# Editing an antibody against an HPF/RaiA protein

The binder covers a patch of β-strands, an adjoining loop and one flank of a helix on an HPF/RaiA family ribosome-associated protein from Rhizobacter sp. Every structure and binding verdict here is computed, not measured.

Target: MQIDIRPSNLALQPEHAERIMRRASFALSRLSSRIRRVEVRLADVNGPRGGIDKRCRVLLHLDRGDPMLVEEKGSDLLALIDRVMDRVGRAVHKRLGLVTQARHASRSDRLLAVA

Starting antibody Fv: VH: QVQLQESGPGLVKPSETLSLTCTVSGGSISSSSYLWGWIRQPPGKGLEWIGSIYDPAFPFYNPSLKSRVTISVDTSKNQFSLKMNSMTAADTAVYYCARDDLRRDEEGVISLSFPFAYWGQGTLVTVSS VL: QSALTQPPSVSGAPGQRVAISCTGSSADTERFSAVHWYQQLPRTAPKLLIYGNNKRASGVPDRFSGSQSGTSASLVITGLQPEDEADYFCQSRYIFSVNVVFGTGTKVTVL

The two are predicted to dock like this:
């Protein structure tokens, strides 16, 4: 599994790159044989004004099917990285049919059973 | 209803750079719902994908053309553009711009499949000395 | 040569069924994803007919259908009509390189 990190209009600190690698490994390492490439693009959309001014896009190339694109926006880059990688992990598991359907009402979402 | 219109020179000299523009009407180019593409067709031959763009930071290029192609977006004019360097007679073709309507699931995850549902009428570009 | 091969031509009488194949490489490194189909009338832009292997684009009659199995895809036209005389192209992309590829094209002739 190859992971490429590409900032745009943003000075990427080492802690951000380490966070991306750690969170991607946590979400995807058990699926690494099914994932060919992960491209992570980070951008500062609004510059120094604050607010929702960061964007993260993750492009995933799997061993079959169309590439997947997951994107998030936010103001805190570390929190943004965490949210997008959690969504990436869920999206890949759903695409690969590794999610079992939840039967307990306390969960807000349902997960699909593998056929 | 979206409409796409190619514009640019019909004649380009060998070794020079082609510049084409696609003007979009009936929709916004800055929408996160679309992928914008360039496809060409040599006279009497098949179709060749040149590249596509989601936004300025996220282009996709045909690997065989990538070294000489740049696709860009001008949101203020609702346009996207093609620049292709080092033109030769083999690059003589009808050039089309096109739109792919991105598909998002209920969680906002996009599957990139590149079906082009809307096309411009095409513009012939001849490369001749 | 193109990585997606189609027969150069097929023909049929009005009302008949024609099928157009679109065949990719069997090599693991050259696998294709979902297949799309286009109709091109003379001197016009291509028109999307089928996307995602088997889904009809808006306004496309149900006599057009698509399918995909293994490294091969097929466009089927039932109830062939004179206006179906055109060139037909398949399109897909490589799974591993994101390169978009069009098929070699098929001329459909209505007898």
């Amino acid at each position: 599994m190859q992971i490429d990190i590409r900032p745009s209009n943003l000075a990427l600190q080492p802690e951000h790159a380490e966070r991306i690698m750690r969170r991607a490994s946590f979400a995807l390492s058990r699926l690494s044989s099914r994932i060919r490439r992960v491209e992570v693009r980070l951008a500062d959309v609004n510059g120094p004004r604050g607010g929702i001014d960061k964007r993260c896009r993750v492009l995933l190339h799997l061993d079959r099917g169309d590439p997947m694109l997951v994107e998030e926006k936010g103001s805190d880059l570390l929190a943004l990285i965490d949210r997008v990688m959690d969504r990436v992990g869920r999206a890949v598991h759903k695409r690969l049919g590794l999610v079992t359907q939840a039967r307990h009402a306390s969960r807000s979402d349902r997960l699909l059973a593998v056929a | 209803q979206v409409q796409l219109q190619e514009s640019g020179p019909g004649l380009v000299k060998p070794s020079e750079t082609l510049s084409l523009t696609c003007t979009v009407s009936g929709g916004s180019i800055s929408s996160s719902s679309y992928l914008w593409g360039w496809i060409r067709q040599p006279p009497g031959k098949g179709l060749e994908w040149i590249g596509s763009i989601y936004d300025p930071a996220f282009p996709f290029y045909n690997p065989s053309l990538k070294s000489r192609v740049t696709i860009s977006v001008d949101t203020s004019k609702n346009q996207f553009s093609l620049k292709m360097n080092s033109m030769t007679a083999a690059d003589t073709a009808v050039y089309y711009c096109a739109r792919d309507d991105l598909r998002r699931d209920e969680e906002g995850v996009i599957s990139l499949s590149f079906p082009f549902a809307y096309w411009g009428q095409g513009t012939l570009v001849t490369v001749s000395s | 040569q193109s990585a997606l091969t189609q027969p150069p031509s097929v023909s049929g009488a009005p009302g008949q069924r024609v099928a157009i194949s679109c065949t990719g490489s069997s090599a693991d490194t050259e696998r294709f994803s979902a297949v799309h189909w286009y109709q091109q009338l003379p001197r016009t832009a291509p028109k999307l007919l089928i996307y995602g292997n088997n889904k009809r684009a808006s306004g496309v009659p149900d006599r057009f259908s698509g399918s995909q199995s293994g490294t091969s895809a097929s466009l089927v036209i039932t109830g062939l009509q004179p206006e179906d005389e055109a060139d037909y192209f398949c399109q897909s992309r490589y799974i591993f390189s994101v390169n978009v590829v069009f098929g070699t094209g098929t001329k459909v002739t209505v007898l």

HC and LC mark the binder's heavy and light chains, each numbered sequentially; unprefixed residues in the steps' contacts are the target's. Each step edits the incumbent, the best design so far.

## Step 1: HC L112M, HC S113W, LC R93W

Problem: In the CDR3 loops, HC L112 pairs backbones with P67, HC S113 rests against D66, and LC R93 against P67. What do methionine and tryptophans do here?

Solution: The variant ranks far lower, with no reliable pose. The tryptophans may crowd the target loop.

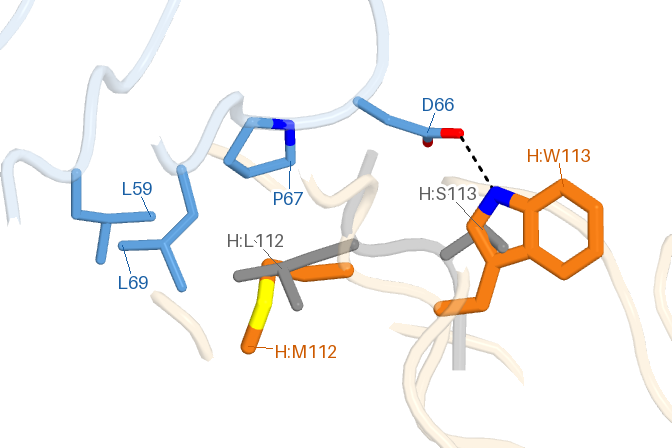
HC L112M and S113W near D66 and P67, with old side chains gray, new ones orange and target residues blue. Each close-up shows one of several predicted models, with close polar atoms joined by dashes; a bond that most other predictions lack is treated as absent in the text.

## Step 2: HC A57E, HC L112F

Problem: HC A57, in CDR-H2, grazes S8 and R41; HC L112 hydrogen-bonds to P67's backbone. How do an acid and a ring fare?

Solution: The modelled interface improves, and this becomes the incumbent. HC E57 packs on R41, makes a backbone hydrogen bond with it, and forms salt bridges with R55 and R57. HC F112 keeps the backbone bond and packs against L59, P67 and L69. Charge matching and nonpolar burial plausibly outweigh HC D55 losing R55 and HC Y54 losing R57.

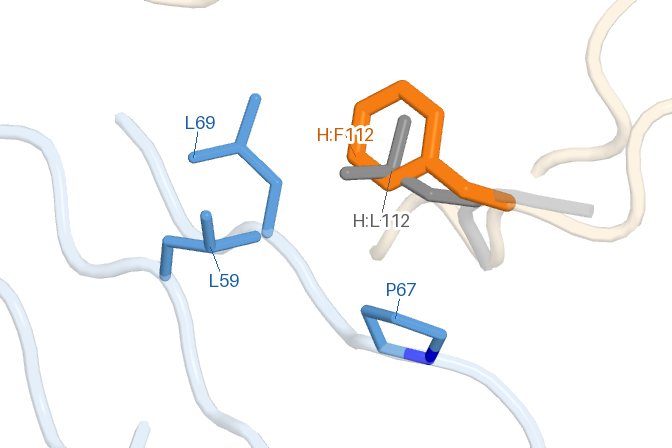
HC L112F beside L59, P67 and L69.

## Step 3: HC Y54D, HC E57D

Problem: HC Y54 lies against L69 and hydrogen-bonds to E71, while HC E57 engages R41, R55 and R57. Can aspartates serve?

Solution: Binding is much less likely, by the model, and the pose moves. HC D54 pairs with R57 but gives up the tyrosine's contacts. HC D57 retains only the R41 backbone bond, perhaps lacking the reach for salt bridges.

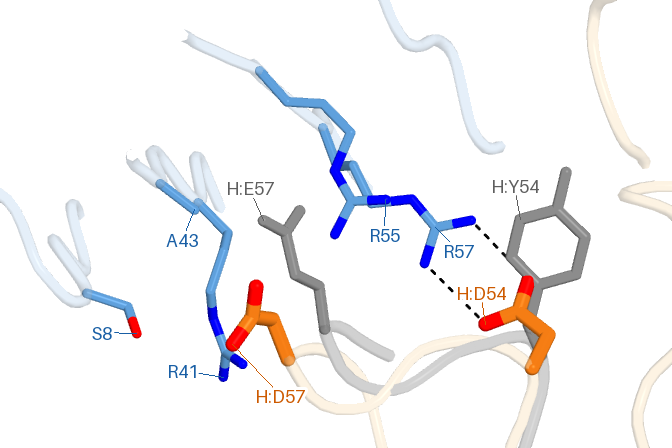
HC E57D and Y54D near R41, R55 and R57, with the old binder overlaid on the new pose.

## Step 4: HC D55T, HC I110P, LC R93Y

Problem: HC D55 pairs with R57, and HC I110 packs and bonds backbones with L69. LC R93 now contacts G65, D66 and P67. What follows from replacing them?

Solution: The edits are expected to hurt badly; no dependable pose emerges. Proline lacks a backbone NH, which may disrupt pairing with L69, and the other edits remove charges that match the target.

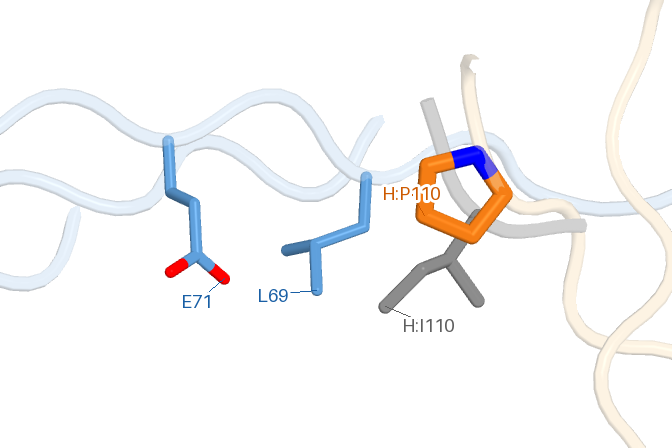
HC I110P beside L69 and E71.

## Step 5: HC F58Y, HC E107D, LC D28S

Problem: HC F58 lies across R41, R57, L59 and L69. HC E107 makes a backbone hydrogen bond with R87, and LC D28 has no lasting contact. Do small changes matter?

Solution: The design ranks higher and takes over as incumbent. The edited positions keep their contacts, while HC D105 gains a salt bridge with K94 and LC S33 loses its bond to D66. The new bridge may explain the gain, but no edit can be singled out.

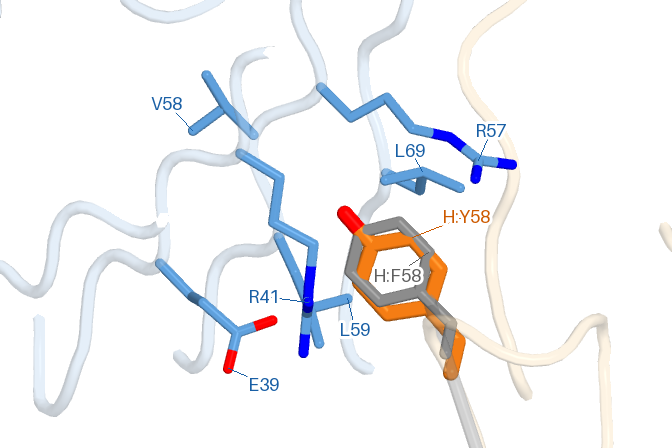
HC F58Y among R41, R57, L59 and L69.

## Step 6: HC Y58F, LC V98I

Problem: HC Y58 covers R41, R57, L59 and L69; LC V98 brushes H61 and P67. What does dropping a hydroxyl and adding a methyl do?

Solution: The ranking is about level, so the incumbent stays. The pose shifts, HC F58 keeps the same partners, and LC I98 settles against H61 and P67. The hydroxyl seems dispensable.

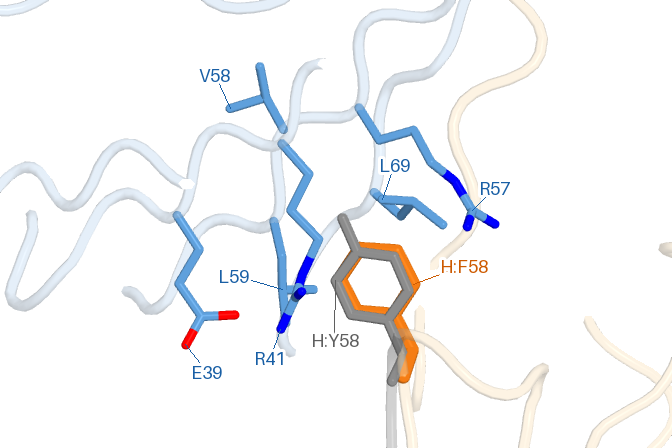
HC Y58F among R41, R57, L59 and L69.

## Step 7: HC F112Y, LC I95P

Problem: HC F112 sits against L59, P67 and L69, and LC I95 against R64. How are tyrosine and proline received?

Solution: The modelled interface deteriorates sharply, leaving no trustworthy pose. A hydroxyl may be costly in this nonpolar patch, or proline may distort CDR-L3.

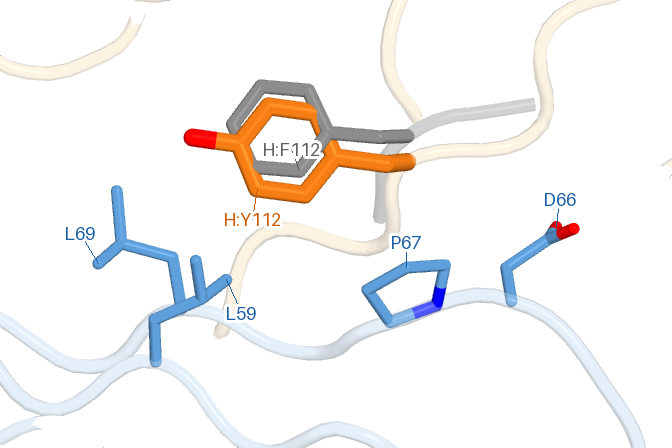
HC F112Y beside L59, P67 and L69.

## Step 8: HC F60Y, LC V98I

Problem: HC F60 has no persistent target contact, and LC V98 only skims H61 and P67. Do such peripheral positions count?

Solution: This pair ranks far lower. Neither new residue holds the target, the pose moves, and HC D105 loses K94. Step 6 tolerates LC V98I, so suspicion falls on HC F60Y, though the contacts do not explain why.

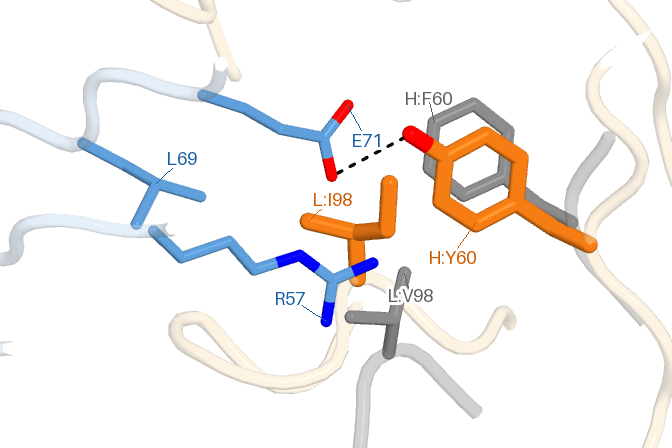
LC V98I and HC F60Y with R57, L69 and E71, the old binder overlaid on the new pose.

## Step 9: HC D105E, HC F112L

Problem: HC D105 pairs with K94, and HC F112 covers L59, P67 and L69. What about a longer acid and the original leucine?

Solution: They are expected to reduce affinity greatly. In a shifted pose, HC E105 and E106 both miss K94, and HC L112 holds only P67. Lost charge pairing and thinner packing probably both contribute.

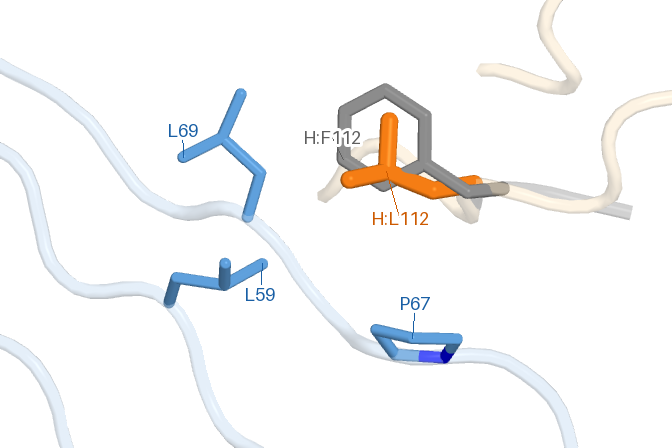
HC F112L beside L59, P67 and L69.

## Step 10: HC D107T, LC I95Y, LC F96V

Problem: HC D107 has its backbone bond with R87, LC I95 rests on R64, and LC F96 on R36 and D63. Can the ring move over by one position?

Solution: The model finds binding far less likely. HC T107 keeps its bond, but LC Y95 meets G65 instead, LC V96 loses touch, and LC R93 stops packing on P67. A loosened CDR-L3 grip is the likely cause.

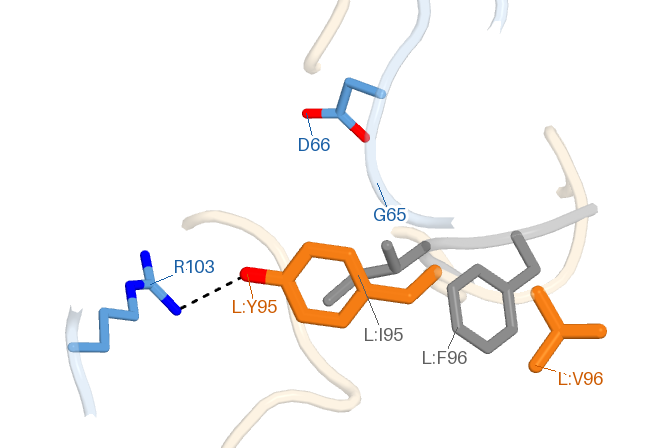
LC I95Y and F96V near G65, D66 and R103, with the old binder overlaid on the new pose.

## Step 11: HC Y58L, HC G108Y

Problem: HC Y58 spans R41, R57, L59 and L69, whereas HC G108 hardly meets L69 and R87. How do leucine and tyrosine compare?

Solution: The variant ranks lower. HC L58 reaches only L69, and HC Y108 adds little. HC Y54 gains packing, but HC E57 loses its R57 bridge and HC D55 nears the like-charged E71. A flat ring probably covers the arginines better.

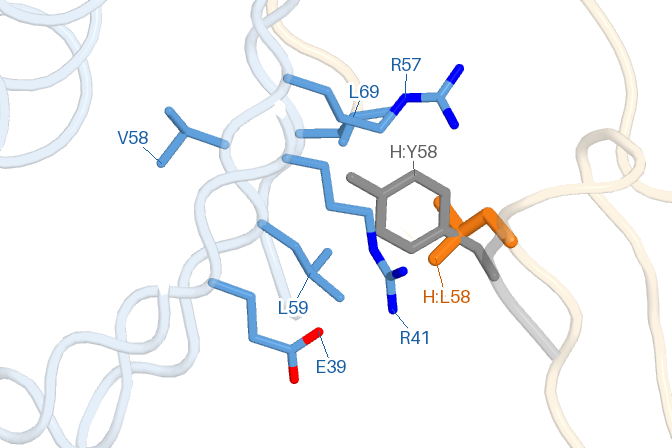
HC Y58L among R41, R57, L59 and L69.

## Step 12: HC D55E, HC Y58N

Problem: HC D55 pairs with R57, which HC Y58 also covers. What happens with a longer acid and a small amide?

Solution: The modelled interface deteriorates severely, and the pose is uncertain. Losing the ring again is a plausible cause, though HC D55E may contribute.

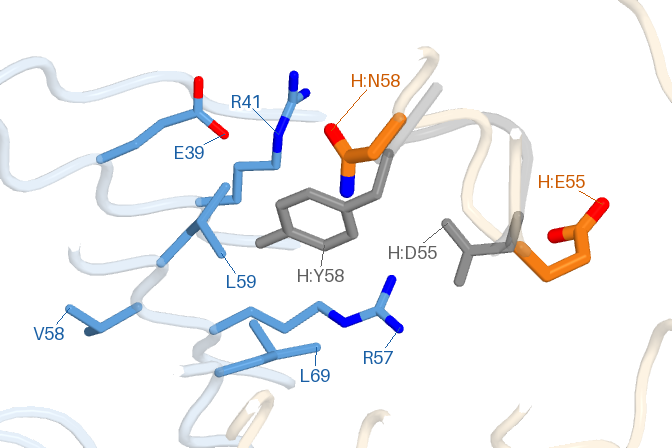
HC Y58N and D55E near R41, R57 and L69, with the variant overlaid on the earlier pose.

## Step 13: HC Y58F, LC R93Q

Problem: HC Y58 occupies its strand patch. LC R93 bonds to G65's backbone, forms a salt bridge with D66 and packs on P67. Is the charge needed?

Solution: Predicted affinity is essentially unchanged, and the incumbent remains. HC F58 packs as before, though HC F112 loses its P67 packing. LC Q93 and S33 hydrogen-bond to D66 and HC S113 leans on it, apparently compensating for the charge.

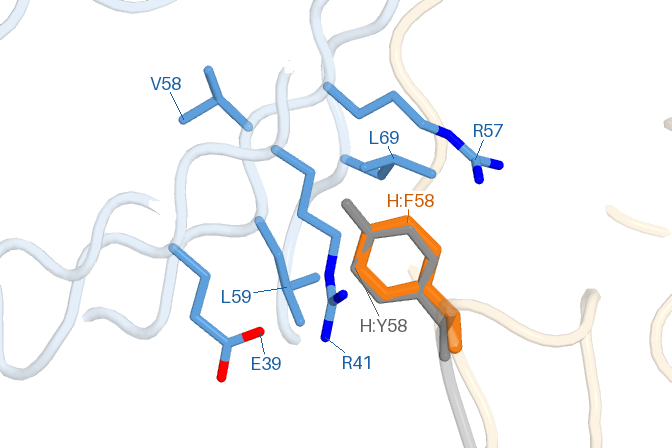
HC Y58F with R41, R57, L59 and L69.

## Step 14: HC E106D, HC S113N, LC A34S

Problem: HC E106 pairs with K94, HC S113 grazes D66, and LC A34 has no stable contact. What is the net effect of these edits?

Solution: They are expected to hurt. HC N113 bonds and packs with D66, which LC S34 brushes, but HC D106 misses K94, perhaps being too short. HC E57 also loses R41 and R57, while HC Y54 gains packing.

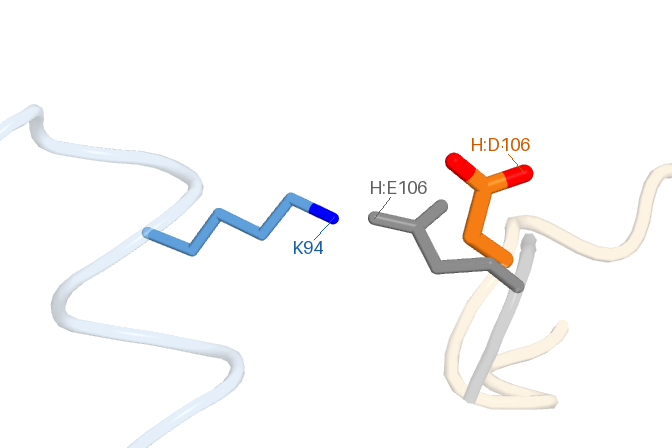
HC E106D near K94.

## Step 15: HC S113N, LC S33G, LC A34S

Problem: HC S113 and LC S33 lightly touch D66; LC A34 stands clear. How does reshaping this edge fare?

Solution: It ranks below the incumbent. HC N113 packs on D66, neither LC residue holds the target, and HC D105 loses K94. That loss may matter, but the local contacts do not account for it.

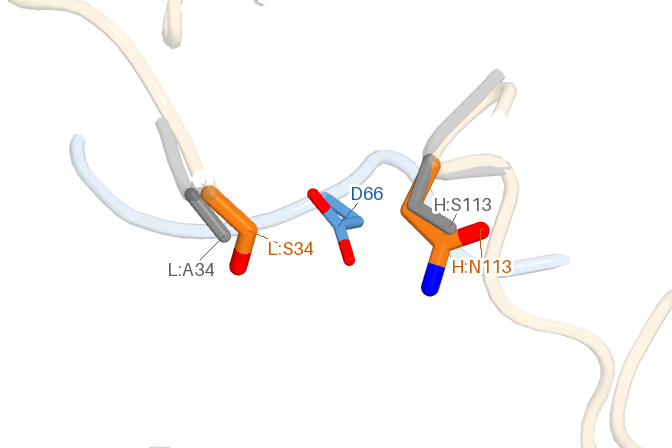
HC S113N and LC A34S near D66.

## Step 16: HC D107N, LC R31N, LC F96Q

Problem: HC D107 bonds with R87, LC R31 sits near the like-charged R64, and LC F96 packs on R36 and D63. What do neutral amides bring?

Solution: Binding is less likely, by the model, and the pose changes. HC N107 keeps the backbone bond, and LC N31 removes the repulsion. LC Q96 trades its packing for a backbone hydrogen bond with H61, probably a poor exchange.

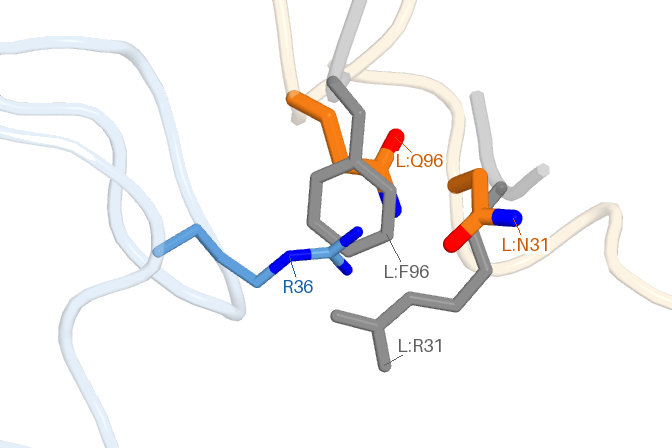
LC F96Q and R31N near R36, with the old binder overlaid on the new pose.

## What the target wants

The best design comes from step 5, carrying HC A57E, F58Y, E107D and L112F with LC D28S. It ranks far above the start, and its modelled interface is confident.

Final sequence: VH: QVQLQESGPGLVKPSETLSLTCTVSGGSISSSSYLWGWIRQPPGKGLEWIGSIYDPEYPFYNPSLKSRVTISVDTSKNQFSLKMNSMTAADTAVYYCARDDLRRDEDGVISFSFPFAYWGQGTLVTVSS VL: QSALTQPPSVSGAPGQRVAISCTGSSASTERFSAVHWYQQLPRTAPKLLIYGNNKRASGVPDRFSGSQSGTSASLVITGLQPEDEADYFCQSRYIFSVNVVFGTGTKVTVL

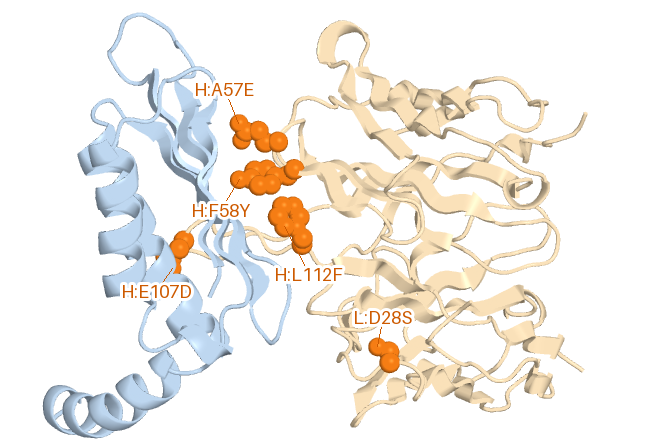
The final complex, with the target pale blue, the binder pale orange and changed side chains as orange spheres.

The predictions favor acids facing the target's basic residues: HC D55 and E57 at the strand arginines, and HC D105 and E106 at K94. They favor rings too: phenylalanine or tyrosine at HC 58, phenylalanine at HC 112 over the target's L59, P67 and L69, and the original HC Y54 and LC F96. HC I110 and F112 supply backbone pairing, while LC 93 appears to accept arginine or glutamine beside the target's D66.

Variants rank lower when they remove those rings, change the length of those acids, or put proline or tryptophan at the CDR3 positions tried. Because the edits come in groups, each of these preferences is an inference.